A tryptophan flanked by two glycines sits in a loop of our target, a bacterial protein of the DUF2190 family, and we are fitting a helical minibinder of 65 residues to this protein. All the structures are computed, and every effect comes from comparing predicted interfaces rather than from measurement.

The target's sequence: MANLVITSARLVKGADEHQLTMPAGVAIVAGQYVRPDSVSGKWALGNAAAAGNIGDGFIALNSAAIGEPVTAVKGPCIVDIGEALAALGYGAVVYLADADGTLADAAGTVSTKVGNVVPGWGAVTPDKLLRVSLA

The starting binder's sequence: SDEDEALEFLAQYADSREFQEFIRRAGKRFGSEEDLREVIRETAEMLDPEEFRAWLRNFLEQLAQ

The predicted pose of the binder on its target:
């Protein structure tokens, strides 16, 4: 099991209605798994260490300090997370990890699928992309 | 139309024995055959026909290895 190292995120394909913009409730890095905090109306980080930590999951598309806006996305969509998928094969399942906001190549304590590694479709896309399936 | 062309391409290939064997073999990597079929169908809806045909050819080539 290895946690993915994600340093950037870019929406390659996806509909506007699958996006949500809210203020960061904690510092957020692009590509992290985030969930709404229904009391504050801000993003919190989610994780798979317990069922209560999963929430209504999205993938953050930008980094932000506390209070700054973050746009995050649900599936179906295709997100470029740079070289984070380099060690994974096409078709590999990407899961939510036990570490806060982190994705991994194996299920955490509560098995939570985020999506799959898929190929791109030309010279203008990376070779490996994350197809997000968060409902 | 472009949407009709993409759906017709998928329909022709989807009935092939090669595609059915691919789905059976690769489906476990996606969690299930149903999940894999859903990925392909949803991608066909997201991409324009030329992007989808290129994507599908590349996808099948990569997963066949």
């Amino acid at each position: 099991m290895a946690n993915l190292v994600i340093t950037s995120a870019r929406l390659v394909k996806g509909a506007d209605e699958h996006q949500l913009t809210m203020p960061a409730g904690v510092a957020i890095v692009a590509g992290q798994y985030v969930r709404p905090d229904s009391v504050s109306g801000k993003w919190a980080l989610g994780n798979a260490a317990a069922a209560g930590n999963i929430g209504d999951g999205f993938i953050a598309l930008n980094s932000a300090a506390i209070g700054e806006p973050v746009t995050a996305v649900k599936g179906p969509c295709i997100v470029d997370i740079g070289e984070a998928l380099a060690a994974l094969g096409y078709g590999a399942v990407v899961y939510l990890a036990d570490a806060d906001g982190t994705l991994a190549d194996a299920a955490g304590t509560v098995s939570t699928k985020v999506g799959n590694v898929v190929p791109g479709w030309g010279a203008v896309t990376p070779d490996k992309l994350l197809r997000v399936s968060l409902a | 139309s472009d949407e009709d062309e993409a759906l017709e391409f998928l329909a022709q290939y989807a009935d092939s024995r090669e595609f059915q064997e691919f789905i059976r073999r690769a489906g476990k990597r996606f969690g299930s055959e149903e999940d894999l079929r859903e990925v392909i169908r949803e991608t066909a809806e997201m991409l324009d026909p030329e992007e989808f045909r290129a994507w599908l050819r590349n996808f099948l080539e990569q997963l066949a290895q």

Each trial alters the parent, meaning the best design so far. The first parent is the starting binder, which cannot be placed on the target with any certainty.

Carrying F30W and D35I, the binder is predicted to hold the target more weakly than the parent does. The substitutions enlarge an aromatic ring in helix 2 and replace an acid with a hydrophobic residue in helix 3. Neither design docks reliably, so we have no contacts to explain the loss.

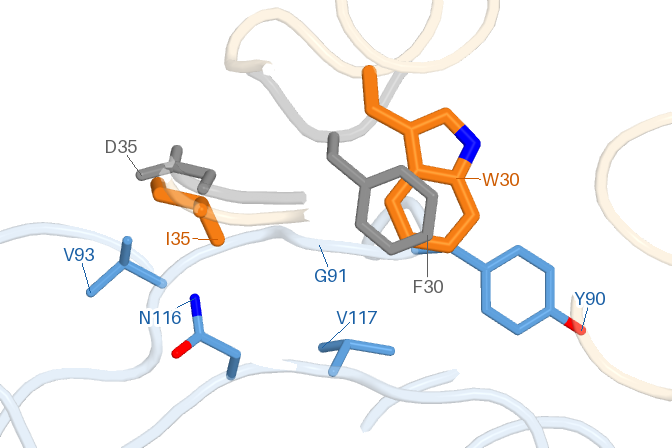
F30W and D35I near target Tyr90, Gly91 and Asn116, with the parent overlaid on the variant's pose, old side chains in gray, new ones in orange and target residues in blue. Only one of the repeated predictions is pictured each time, with dashes for its possible hydrogen bonds; only those that persist from model to model count as bonds in the text.

The predicted outcome for D35R with E42I, set against the parent, is a loss. Helix 3 gives up two negative charges and acquires a positive one, but the placement stays uncertain and we cannot separate the two effects.

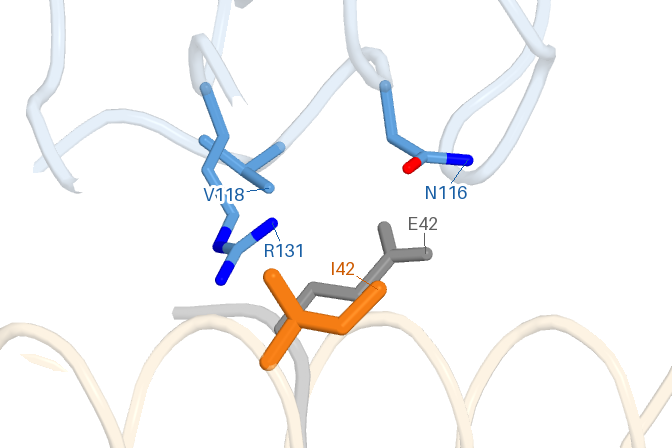
E42I near target Asn116, Val118 and Arg131, with the parent overlaid on the variant's pose.

After R29H and W55Q, the binder is expected to lose affinity. Histidine shortens a basic side chain in helix 2, and glutamine removes a large aromatic surface from helix 4. Without a dependable pose, neither can be singled out.

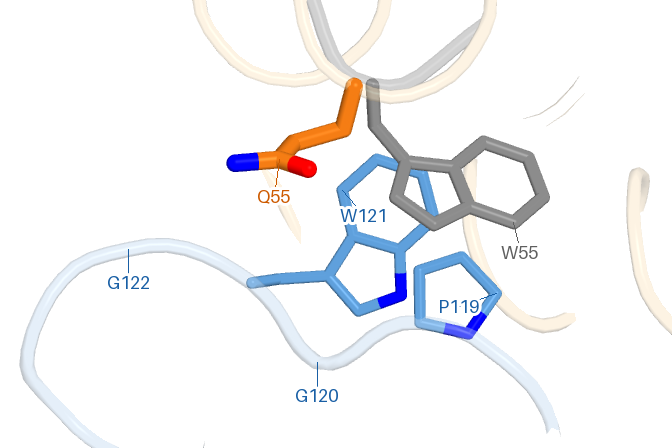
W55Q beside target Pro119, Gly120 and Trp121, with the parent overlaid on the variant's pose.

D35W, made alone, weakens predicted affinity. The binding mode is still unresolved, so the reason is hidden, but every variant that replaces the binder's Asp35 has fared worse, and the aspartate stays.

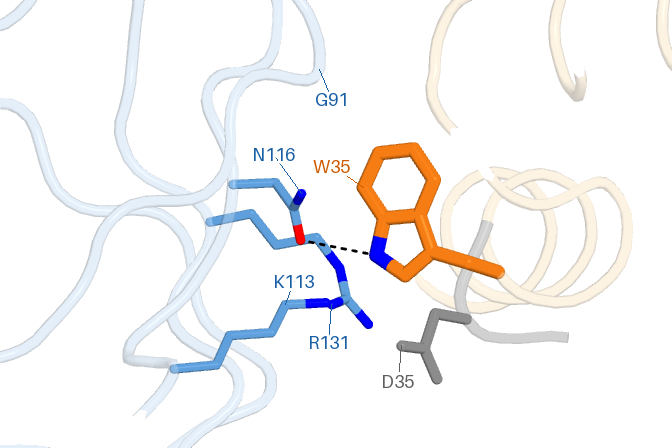
D35W with target Lys113, Asn116 and Arg131.

With E42R, the modelled interaction is weaker than the parent's. This is a single charge reversal in helix 3, which suggests that the acid is useful, although there is no trustworthy pose to show how.

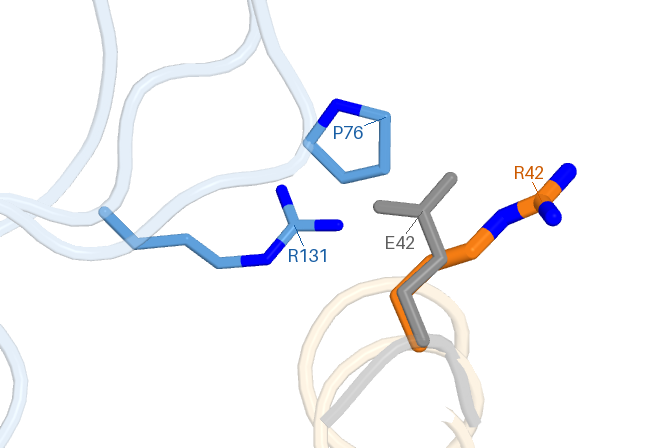
E42R with target Pro76 and Arg131.

For F30M with L63A, the computed result is a wash. The binder does now settle in a definite place, with its Met30 against the target's Gly91 and Asn116, while its small Ala63 makes no lasting contact. A clearer pose brings no clear gain, and we keep the starting design.

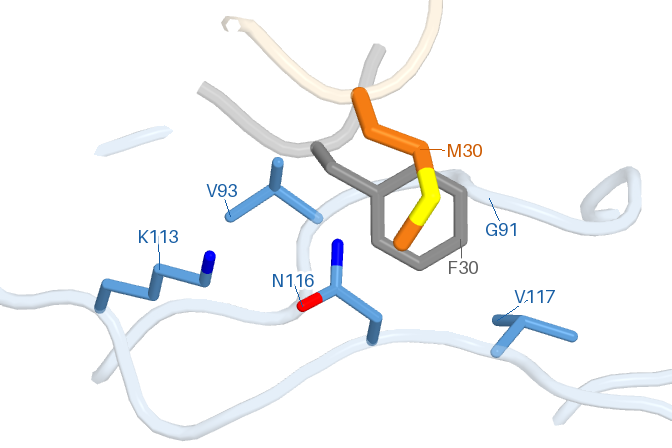
F30M with target Gly91, Val93 and Asn116.

After Y13V and L63M, the binder is predicted to gain affinity over the parent, and it has a well-defined pose. Its Met63, in helix 4, lies against the target's Tyr90 and Gly91, while its Val13, in helix 1, has no consistent partner on the target. A flexible methionine suits an aromatic neighbor and is the tempting explanation, but the valine could act through the binder's own fold. Both substitutions go into the new parent.

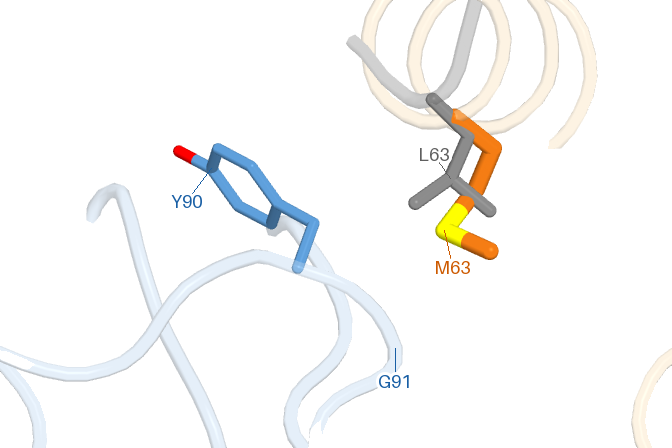
L63M with target Tyr90 and Gly91.

M46Y lowers the expected affinity. In the parent, Met46 of helix 3 nestles among the target's Lys13, Pro76, Cys77 and Ile78, and with tyrosine there the pose becomes uncertain again. I infer that this patch accommodates a pliable hydrophobic chain better than a rigid ring tipped with a hydroxyl.

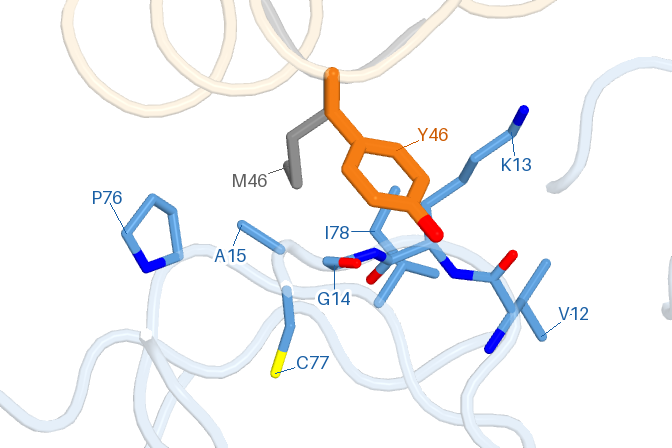
M46Y with target Lys13, Pro76, Cys77 and Ile78, the variant overlaid on the parent's pose.

Carrying Q62R, the binder forms a predicted interaction that about matches the parent's. Glutamine and arginine both rest against the target's Tyr90 from helix 4, and the added charge finds no partner in this model. The parent keeps its glutamine.

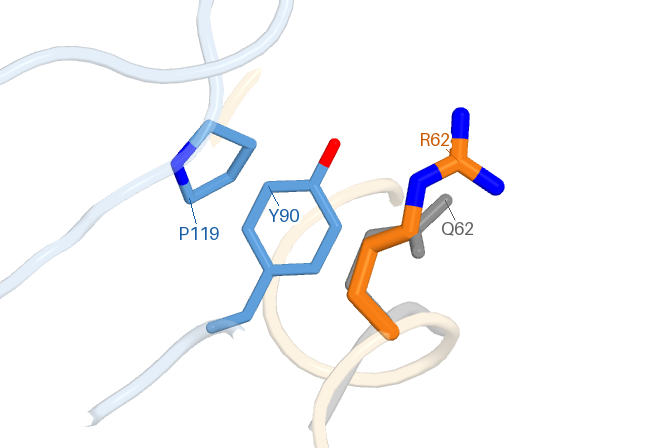
Q62R with target Tyr90 and Pro119.

The modelled outcome for F30W with A54S is essentially a draw. The binder's Trp30 meets the same target residues as the phenylalanine, Gly91 and Asn116, so the larger ring finds nothing new. In helix 4, Ala54 sits against the target's loop tryptophan, Trp121, which the more polar serine only grazes, and the binder's Trp55 loses touch with target Val118. These changes either matter little or offset each other, and neither substitution is kept.

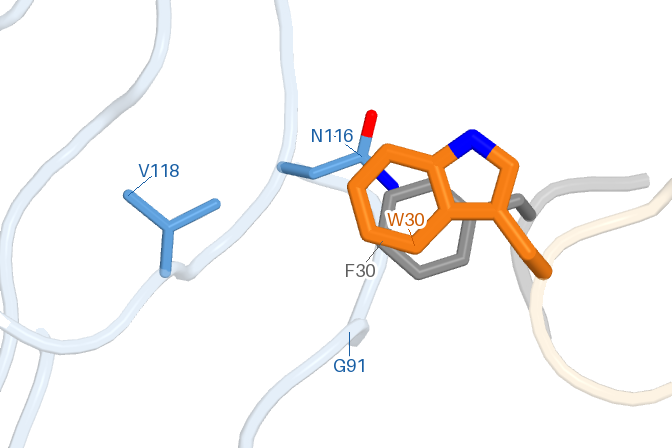
F30W with target Gly91, Asn116 and Val118.

After L47Y and W55Y, predicted affinity falls far below the parent's, and the binder no longer docks reliably. The parent's Leu47, in the loop before helix 4, touches the target's Lys13 and Trp121. Its Trp55 lies along target Val118, Pro119 and Trp121 and makes a hydrogen bond to the backbone of Pro119. Tyrosine probably cannot reproduce the indole's shape and hydrogen-bond geometry, and it may be too bulky in place of the leucine. Either change could account for the loss.

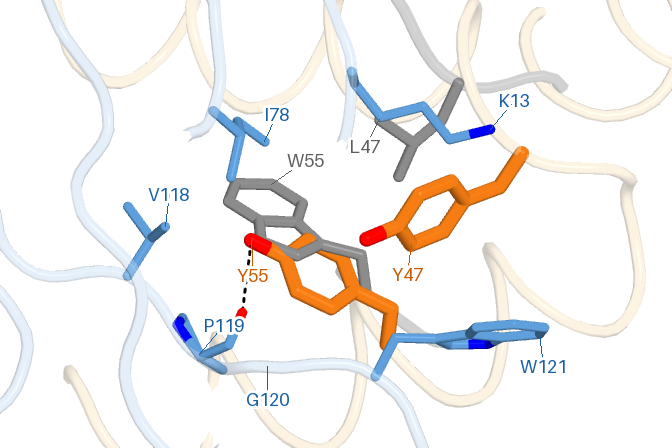
L47Y and W55Y with target Lys13, Val118, Pro119 and Trp121.

T43M improves predicted affinity. The binder's Thr43, in helix 3, makes no sustained contact with the target, whereas methionine reaches Ile78, beside the binder's Met46. The longer, nonpolar chain plausibly extends that hydrophobic patch. The gain comes even though binder Trp55 parts from target Val118 and binder Met63 from target Gly91, so those contacts look dispensable. This design becomes the parent.

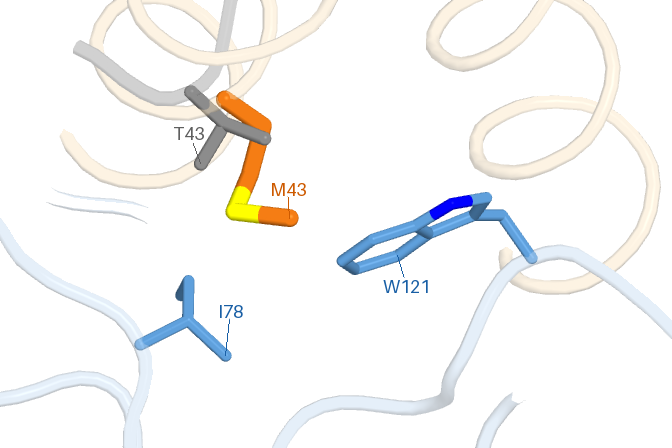
T43M with target Ile78 and Trp121.

With R29K, the computed interaction is on a par with the parent's. The binder's Arg29 only brushes the target's Gly91, and lysine brushes Tyr90 and Gly91. Exchanging one long basic chain for another at the rim of the interface seems to change little, and the parent stands.

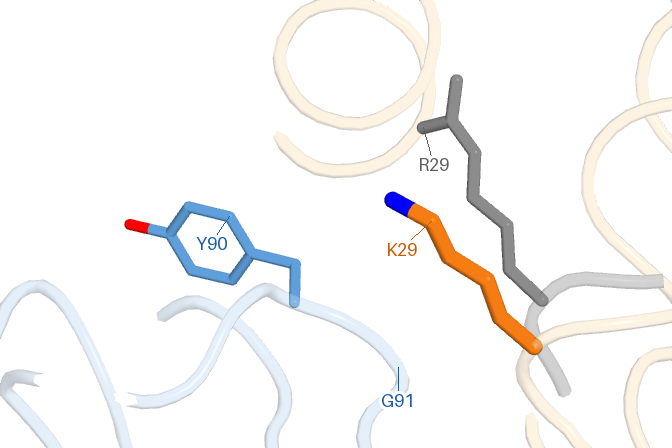
R29K with target Tyr90 and Gly91.

The predicted outcome for R29H with Q62R is a gain over the parent. The binder's His29 makes only glancing contact with target Tyr90, Gly91 and Ala92, but its neighbor Phe30 now reaches Tyr90. The binder's Arg62 stays against Tyr90 and this time forms a salt bridge with target Asp127. Since Q62R alone was neutral on an earlier parent, the benefit may come from the histidine, from the pair, or from the arginine in its new setting. Both are carried forward.

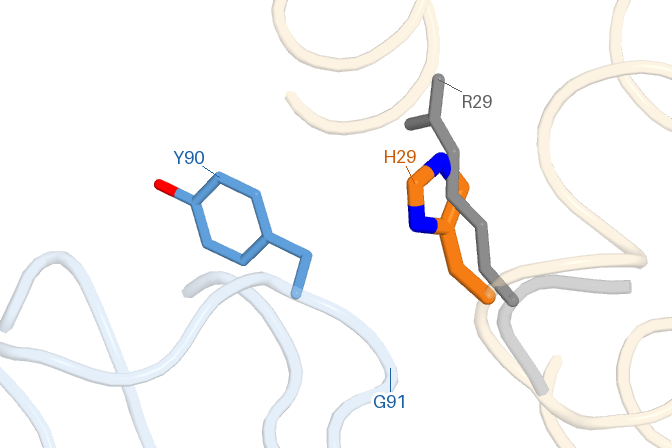
R29H with target Tyr90 and Gly91.

After I40L and E42M, the binder is expected to suffer a large loss of affinity. Position 40 of helix 3 has no persistent target contact with either side chain. The parent's Glu42 forms a salt bridge with the target's Arg131, and methionine can lie against Arg131 and Pro76 but cannot pair with the charge. The binder's Phe30 also comes away from target Tyr90 and Asn116. Losing the salt bridge would fit the earlier setbacks with isoleucine and arginine at position 42, though I40L may contribute by disturbing the binder's internal packing.

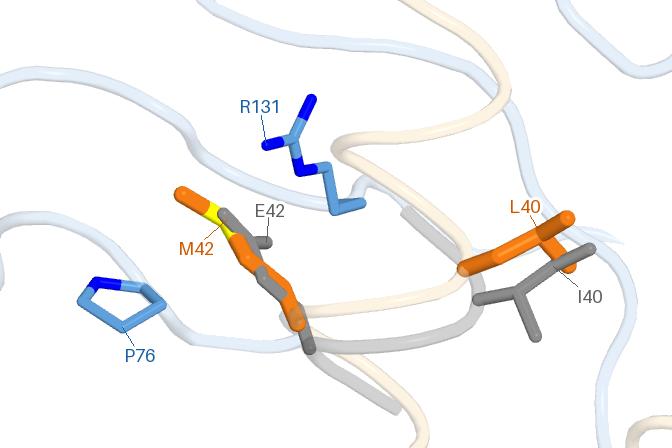
E42M and I40L with target Pro76 and Arg131.

F59M together with R62Q strengthens predicted binding. The binder's Met59, in helix 4, leans on the target's Pro119 just as the phenylalanine did. Restoring Gln62 gives up the salt bridge to target Asp127, keeps Tyr90 and adds Pro126, while binder Phe30 leaves Tyr90. The binder's Asn58, itself unchanged, now meets target Pro119 and Pro126 and makes a hydrogen bond to the backbone of Gly122. Slimmer side chains may let helix 4 sit closer to this loop, but we cannot divide the credit between them. Both substitutions are kept.

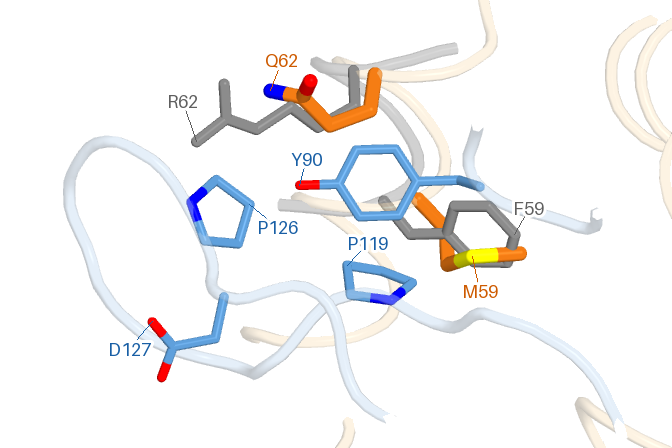
F59M and R62Q with target Tyr90, Pro119, Pro126 and Asp127.

That design is the best of the run. It differs from the start by Y13V, R29H, T43M, F59M and L63M, has a confidently modelled interface, and is predicted to bind far better.

Its sequence: SDEDEALEFLAQVADSREFQEFIRRAGKHFGSEEDLREVIREMAEMLDPEEFRAWLRNMLEQMAQ

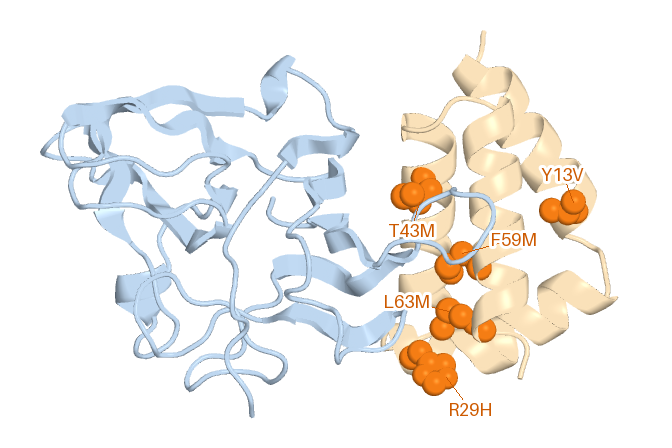
The final complex, with the target in pale blue, the binder in pale orange and the side chains that differ from the start as orange spheres.

For this target, the predictions favor an interface carried by binder helices 3 and 4. Helix 3 wants flexible hydrophobic side chains, Met43 and Met46, over target Ile78 and the adjoining Pro76 and Cys77. It also wants acids facing target Arg131, supplied by Glu38 and Glu42, with Val39 alongside. Around the target's Trp121, the favored binder residues are Leu47, a small Ala54, Trp55, and Glu51, which also pairs with target Lys13. The exposed backbone of target Pro119, Gly120 and Gly122 takes hydrogen bonds from the binder's Trp55 and Asn58, while Met59 covers the proline ring.

At the edge, binder Gln62 and Met63 rest on target Tyr90, and Phe30 lies over target Gly91 and Asn116. Positions 29, 30 and 62 appear more tolerant, and a salt bridge to target Asp127 is optional. The predictions argue against removing the acid at binder position 42, putting tyrosine at 46, or replacing Leu47 and Trp55 together with tyrosines. They also favor leaving the binder's Asp35 alone, for reasons the contacts do not reveal.